# Designing a minibinder against an IclR family transcriptional regulator

The target is an IclR family transcriptional regulator from Micrococcales.

Target sequence: MRSDDGRSVLSRVVGILRSFGEGNEDLSASEISRMAGLPMSTCHRILAALVEQGLLEKGAEGRYHVGLVLWEVASHAPRSVGVQRLALPFMHDLSEITHYPVHLAVREGLESVFIERLAPTDSPFERPRVGSRYPLHVTSVGLILLAHAPASVQNDFLAGSLRTYTPLTETDPVRLRKKLAEIRTQGFAVSDRQVVLDAISVAAPIRDWTGAVVAAISVNTPLGRLREKSAAHAVQTAALGITRSWQRSRSTDF

Starting binder: MESSLKDKIREEVDKLFQSNDDDGDDNEEELRRFLRDNSDELKRLRAETDDDDFNFVMFIARRFV

All structures and outcomes here are computed, and none has been tested by experiment.

## Helix 3 and its neighbours

Trial 1. How do the binder substitutions R32K, R46M, F59W and F64T compare with the starting design, the first reference?

Result: Computed binding goes down, and no reliable pose emerges. In the reference, binder Phe59 packs among target Asp93, Leu94, Ile97, Ala234, Thr237 and Ala238, while Phe64 touches target Thr237. Tryptophan may be too bulky, but any of the substitutions could be responsible.

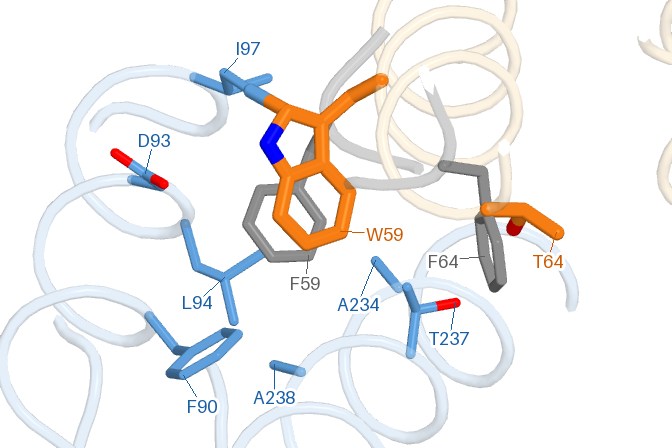
F59W and F64T near target Leu94, Ile97 and Thr237, with old side chains gray, new ones orange and target residues blue. Each close-up shows one of several predicted models, with close polar atoms joined by dashes; only those that persist from model to model count as bonds in the text.

Trial 2. What do R10F, V13A and F59Y do?

Result: The predicted effect is positive, making this the reference. Binder Arg10 sat near the like charge of target Arg227; Phe10 instead packs against Arg227, Ser230 and His233. Binder Ala13 still touches target His233, and Tyr59 keeps its packing while hydrogen bonding to the backbone of target Phe90. Less repulsion and added contact may both help.

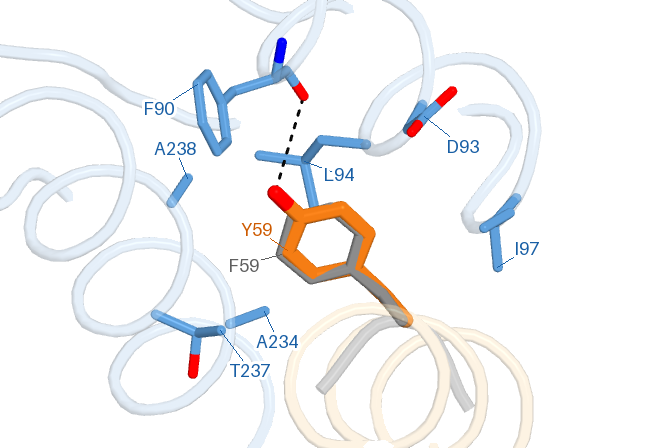
F59Y among target Phe90, Leu94, Ile97 and Ala234.

Trial 3. How does the binder fare with E28K, Y59L and R62Y?

Result: It is far inferior by the score, with no dependable pose. Binder Glu28 and Arg62 had formed salt bridges with target Arg244 and Asp93, respectively. Neither replacement has the charge to do so, and Leu59 lacks tyrosine's ring and hydroxyl.

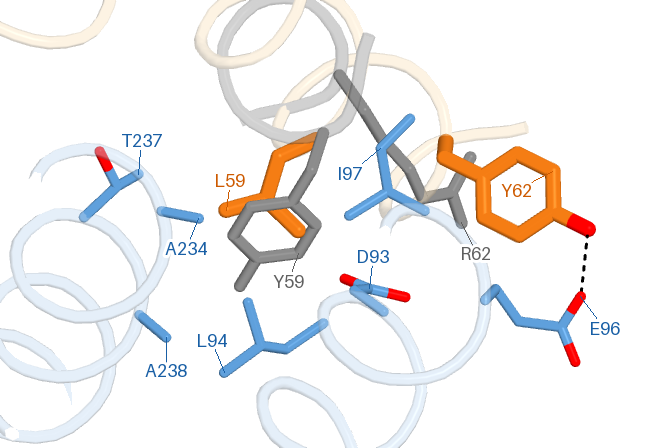
Y59L and R62Y beside target Asp93, Leu94 and Ile97.

## Helix 1 and the middle of helix 3

Trial 4. What follows from I9V and Q18N?

Result: Computed binding goes up, and both join the reference. Binder position 9 makes no stable target contact, and position 18 merely trades a graze of target Lys229 for one of Gln186. Small shifts elsewhere include binder Asp14 packing against target His233, but the contacts do not clearly explain the gain.

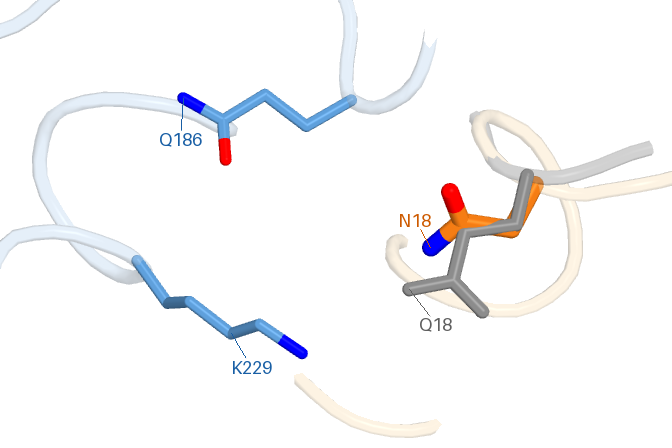
Q18N with target Gln186 and Lys229.

Trial 5. What happens with F10M, D14E, F56R and R63L?

Result: The predicted effect is strongly negative, and the pose is uncertain. Binder Phe56 had nestled among target Thr98, Tyr100, Leu226, Ser230, Ala231 and Ala234. Burying a charge there is plausibly costly, although the packing of binder Phe10 and Arg63 is also at stake.

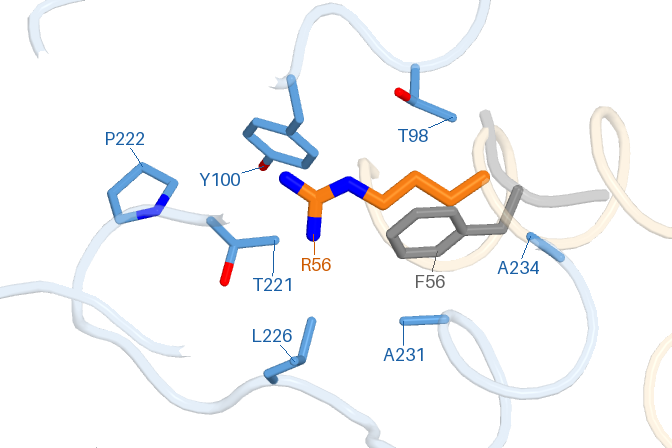
F56R, overlaid on the reference pose, near target Thr98, Tyr100 and Ala234.

Trial 6. How do D14E, F17V and R62W compare?

Result: Computed binding falls steeply, leaving no trustworthy pose. Binder Phe17 had covered target Gln236, Thr237 and Leu240, a span valine probably cannot match. Binder Trp62 also cannot keep the salt bridge to target Asp93. Their individual costs are unknown.

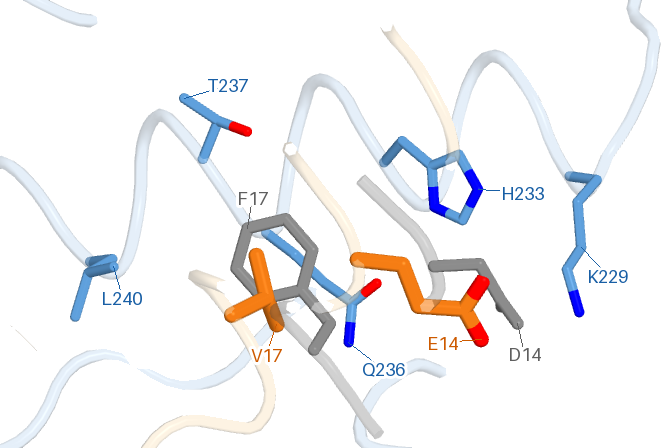
F17V and D14E facing target Lys229, His233, Gln236 and Leu240.

Trial 7. What comes of D14P, D53Q, N55F and F56H?

Result: By the score this variant is far inferior, and its placement is unreliable. Binder Asp14 and Asp53 had paired with target Lys229 and Arg227, and both charges disappear. Proline may also disrupt helix 1, while histidine is more polar than the binder's well-packed Phe56.

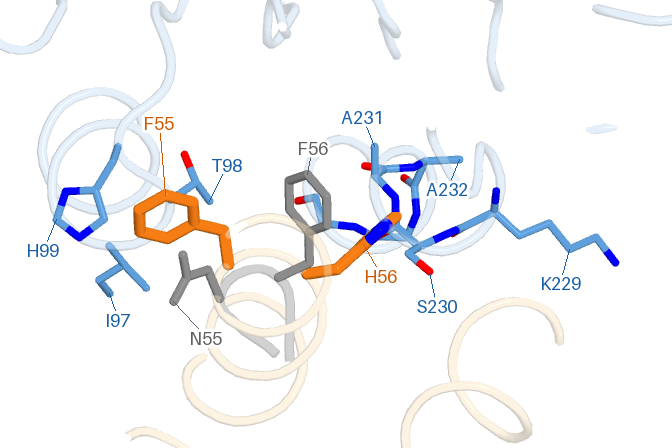
F56H and N55F, overlaid on the reference pose, near target Ile97, Thr98 and Ala234.

Trial 8. What is the effect of D14N, R46G and D53E?

Result: Computed binding drops sharply, without a convincing pose. Binder Asn14 lacks the charge that paired with target Lys229. Binder Glu53 stays acidic but may be too long to reproduce aspartate's contacts with target Arg227 and Ser230. Glycine could also loosen helix 2.

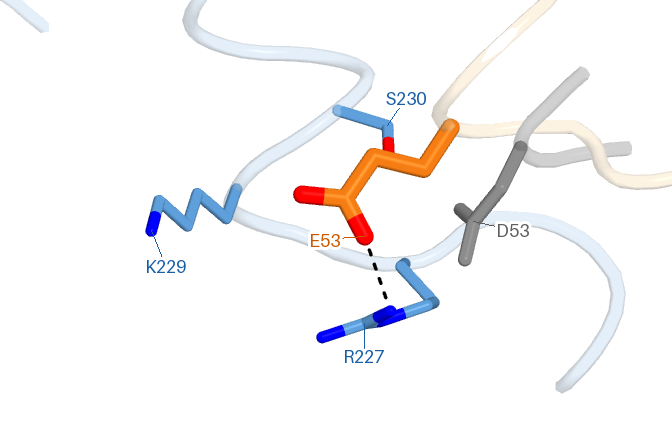
D53E beside target Arg227, Lys229 and Ser230.

Trial 9. Where do D14E, A61V and R63Y leave the design?

Result: It is superior by the score and becomes the reference. Binder Tyr63 retains arginine's packing against target Phe90 and Thr237, reaches Gly241 and hydrogen bonds to Arg244. This may drive the gain, though binder Tyr59 loses its backbone hydrogen bond and Val61, without lasting target contact, could act indirectly. Binder Glu14 preserves the salt bridge to target Lys229, suggesting D14E was not the main problem in trials 5 and 6.

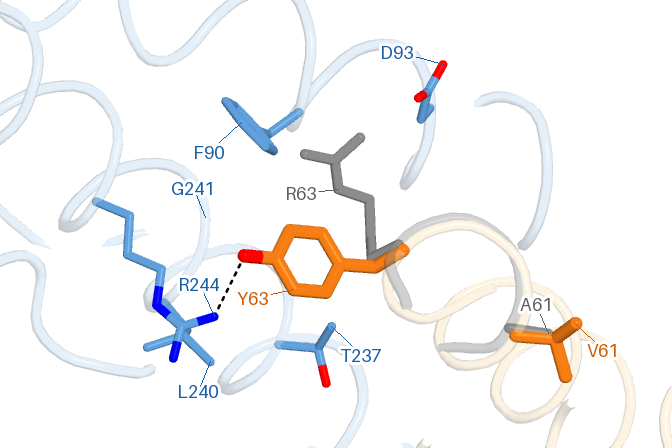
R63Y and A61V with target Phe90, Thr237, Gly241 and Arg244.

## Loops and interface edges

Trial 10. What do N20D, L45I and D51S bring?

Result: The predicted effect is negative. None of these binder positions touches the target consistently, before or after. Binder Asn55 loses target Thr98 while Phe56 gains target Val219, an exchange that leaves the decline unexplained.

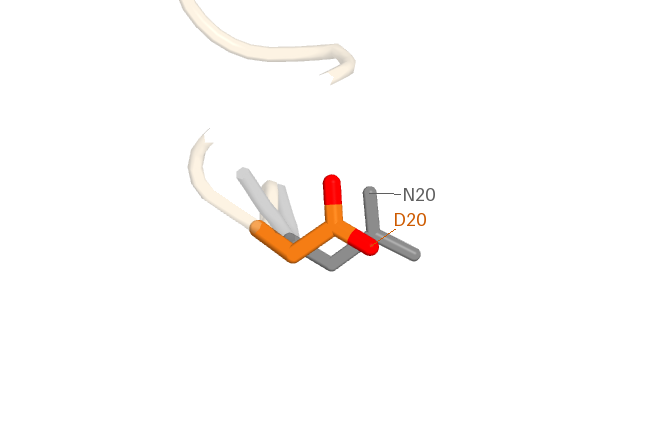
N20D, with no target residue close enough to draw.

Trial 11. How does the pair S19A and M58R perform?

Result: Computed binding goes down. Binder position 19 remains without stable contact, while Arg58 packs against target Ile97, which methionine only brushed. A charged residue may be a poor partner for that hydrophobic side chain.

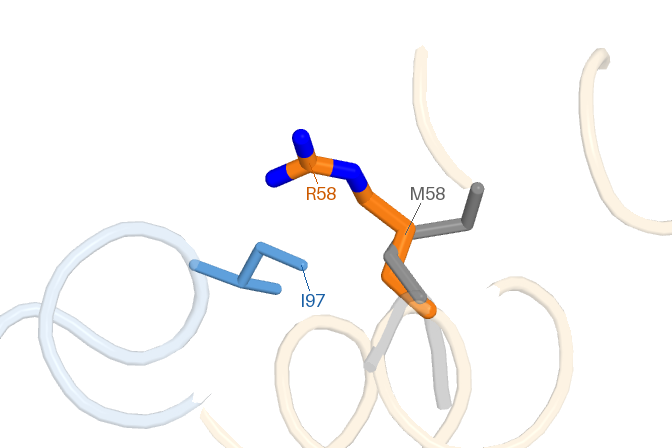
M58R next to target Ile97.

Trial 12. What happens with E12L, N20D, G24A and T49S?

Result: The predicted effect is positive, and all four enter the reference. None makes sustained target contact, but binder Arg46 gains a hydrogen bond to the backbone of target Ile97. Leucine and alanine favor helices and might steady the fold. N20D also appeared in trial 10, so its own effect is unclear.

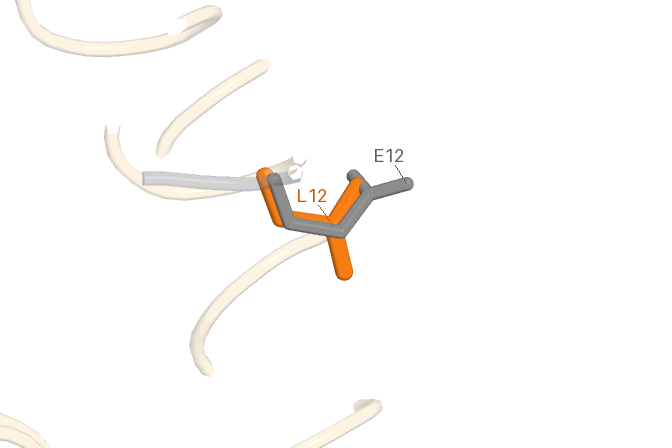
E12L, with no target residue within drawing range.

Trial 13. How do K6L, L45I and M58R fare?

Result: The variant is inferior by the score. Binder Leu6 removes a like charge near target Arg227 but hardly touches it. Binder Arg58 again packs against target Ile97, and Arg46 loses its hydrogen bond there. L45I and M58R have each accompanied an earlier decline, though neither is tested alone.

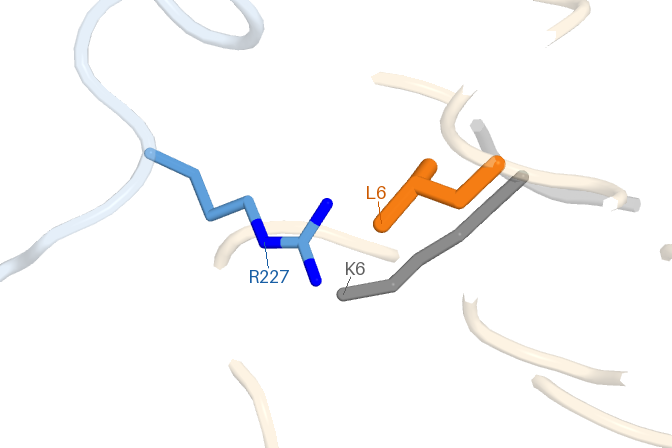
K6L near target Arg227.

## The central patch and its rim

Trial 14. What follows from A13R, F56D, Y59L and F64Y?

Result: Computed binding goes far down, and the pose moves. Binder Asp56 leaves the site phenylalanine filled for target His233 and Thr237, Leu59 loses target Thr237 and Ala238, and Tyr64 makes only glancing contact. Binder Arg13 hydrogen bonds to target Thr237, but Phe10's packing and Glu14's salt bridge vanish. The new contacts apparently cannot replace the aromatic core.

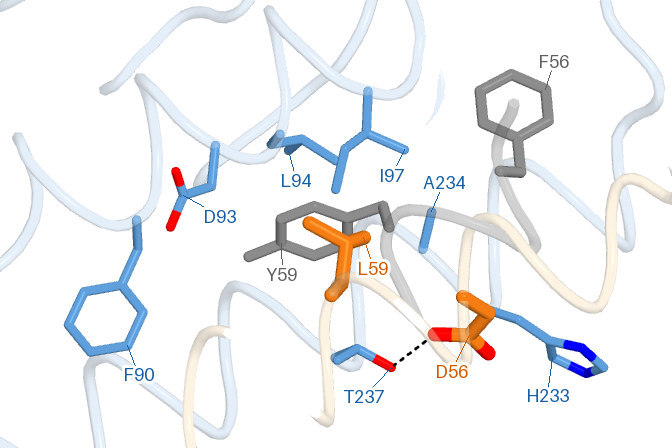
Y59L and F56D near target Leu94, Ile97, His233 and Thr237.

Trial 15. What do D7Q, F10I, E14Y and D52P do?

Result: The predicted effect is heavily negative, with no credible pose. Binder Glu14 and Asp52 had formed salt bridges with target Lys229 and Arg225, and Asp52 also hydrogen bonded to target Tyr100. Neither replacement is acidic, and binder Ile10 may cover target His233 less well than a ring.

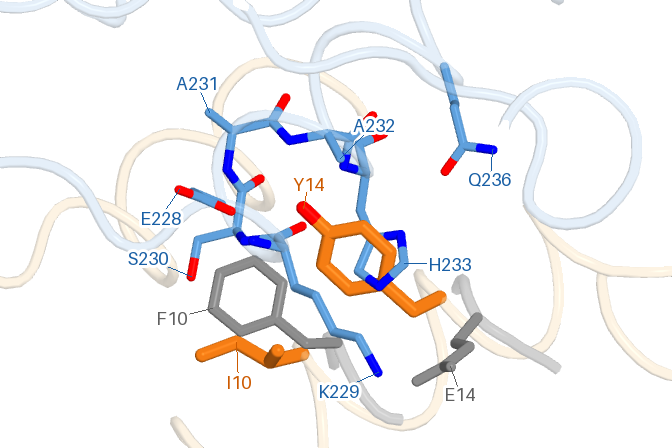
E14Y and F10I, overlaid on the reference pose, near target Lys229, Ser230 and His233.

Trial 16. How do D52E, F56Y and I60Y compare?

Result: They are far inferior by the score, and the pose is unresolved. All three enlarge binder residues that already contact the target. Phe56 and Ile60 both lay against target Ala234, so crowding is plausible, and Glu52 may misplace its charge.

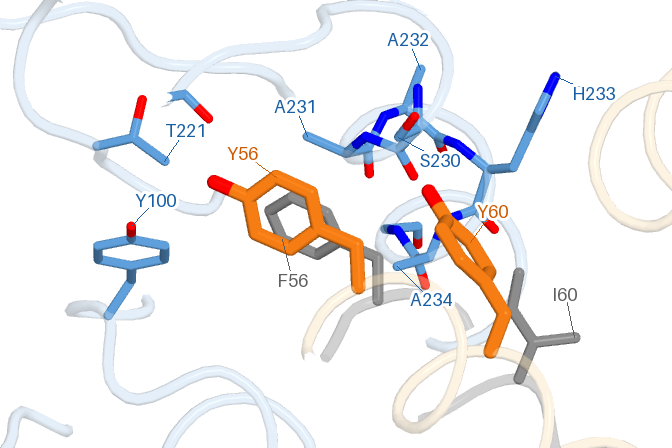
F56Y and I60Y, overlaid on the reference pose, near target Tyr100, His233 and Ala234.

## What the target wants

The best design is the reference from trial 12, carrying the substitutions of trials 2, 4, 9 and 12. It is far superior to the start by the score, and its interface is predicted with confidence.

Final binder: MESSLKDKVFELAEKLFNSDDDDADDNEEELRRFLRDNSDELKRLRAESDDDDFNFVMYIVRYFV

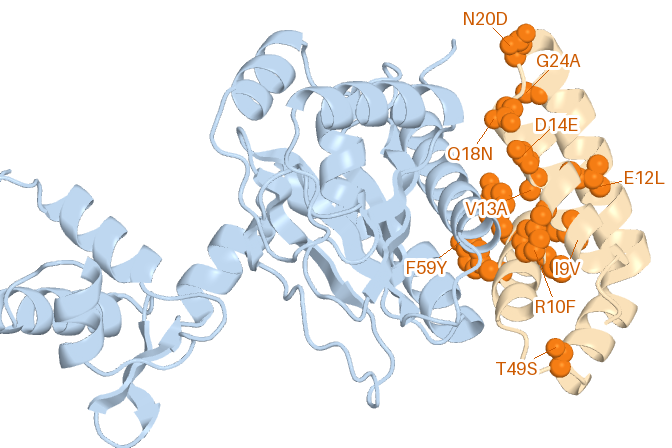
The final complex, with the target pale blue, the binder pale orange and side chains differing from the start as orange spheres.

The predictions favor an aromatic core on binder helix 3: Phe56 between target Thr98, Tyr100 and Ala234, Tyr59 against Leu94 and Ile97, and Tyr63 spanning Phe90 to Arg244. Binder Ile60 and Phe64 extend this surface. On helix 1, Phe10 and a small residue at 13 meet target His233, while Phe17 covers Gln236 and Leu240.

Around that core, they favor complementary charges: an acid at binder position 14 for target Lys229, Glu28 for Arg244, Asp52 for Arg225, Asp53 for Arg227, and Arg62 for Asp93.

They disfavor variants that replace binder Phe56, shrink the rings at 17 or 59, remove those salt bridges, lengthen Asp52 or Asp53, or put arginine at 58. Because substitutions always came in groups, these preferences are inferences rather than isolated effects.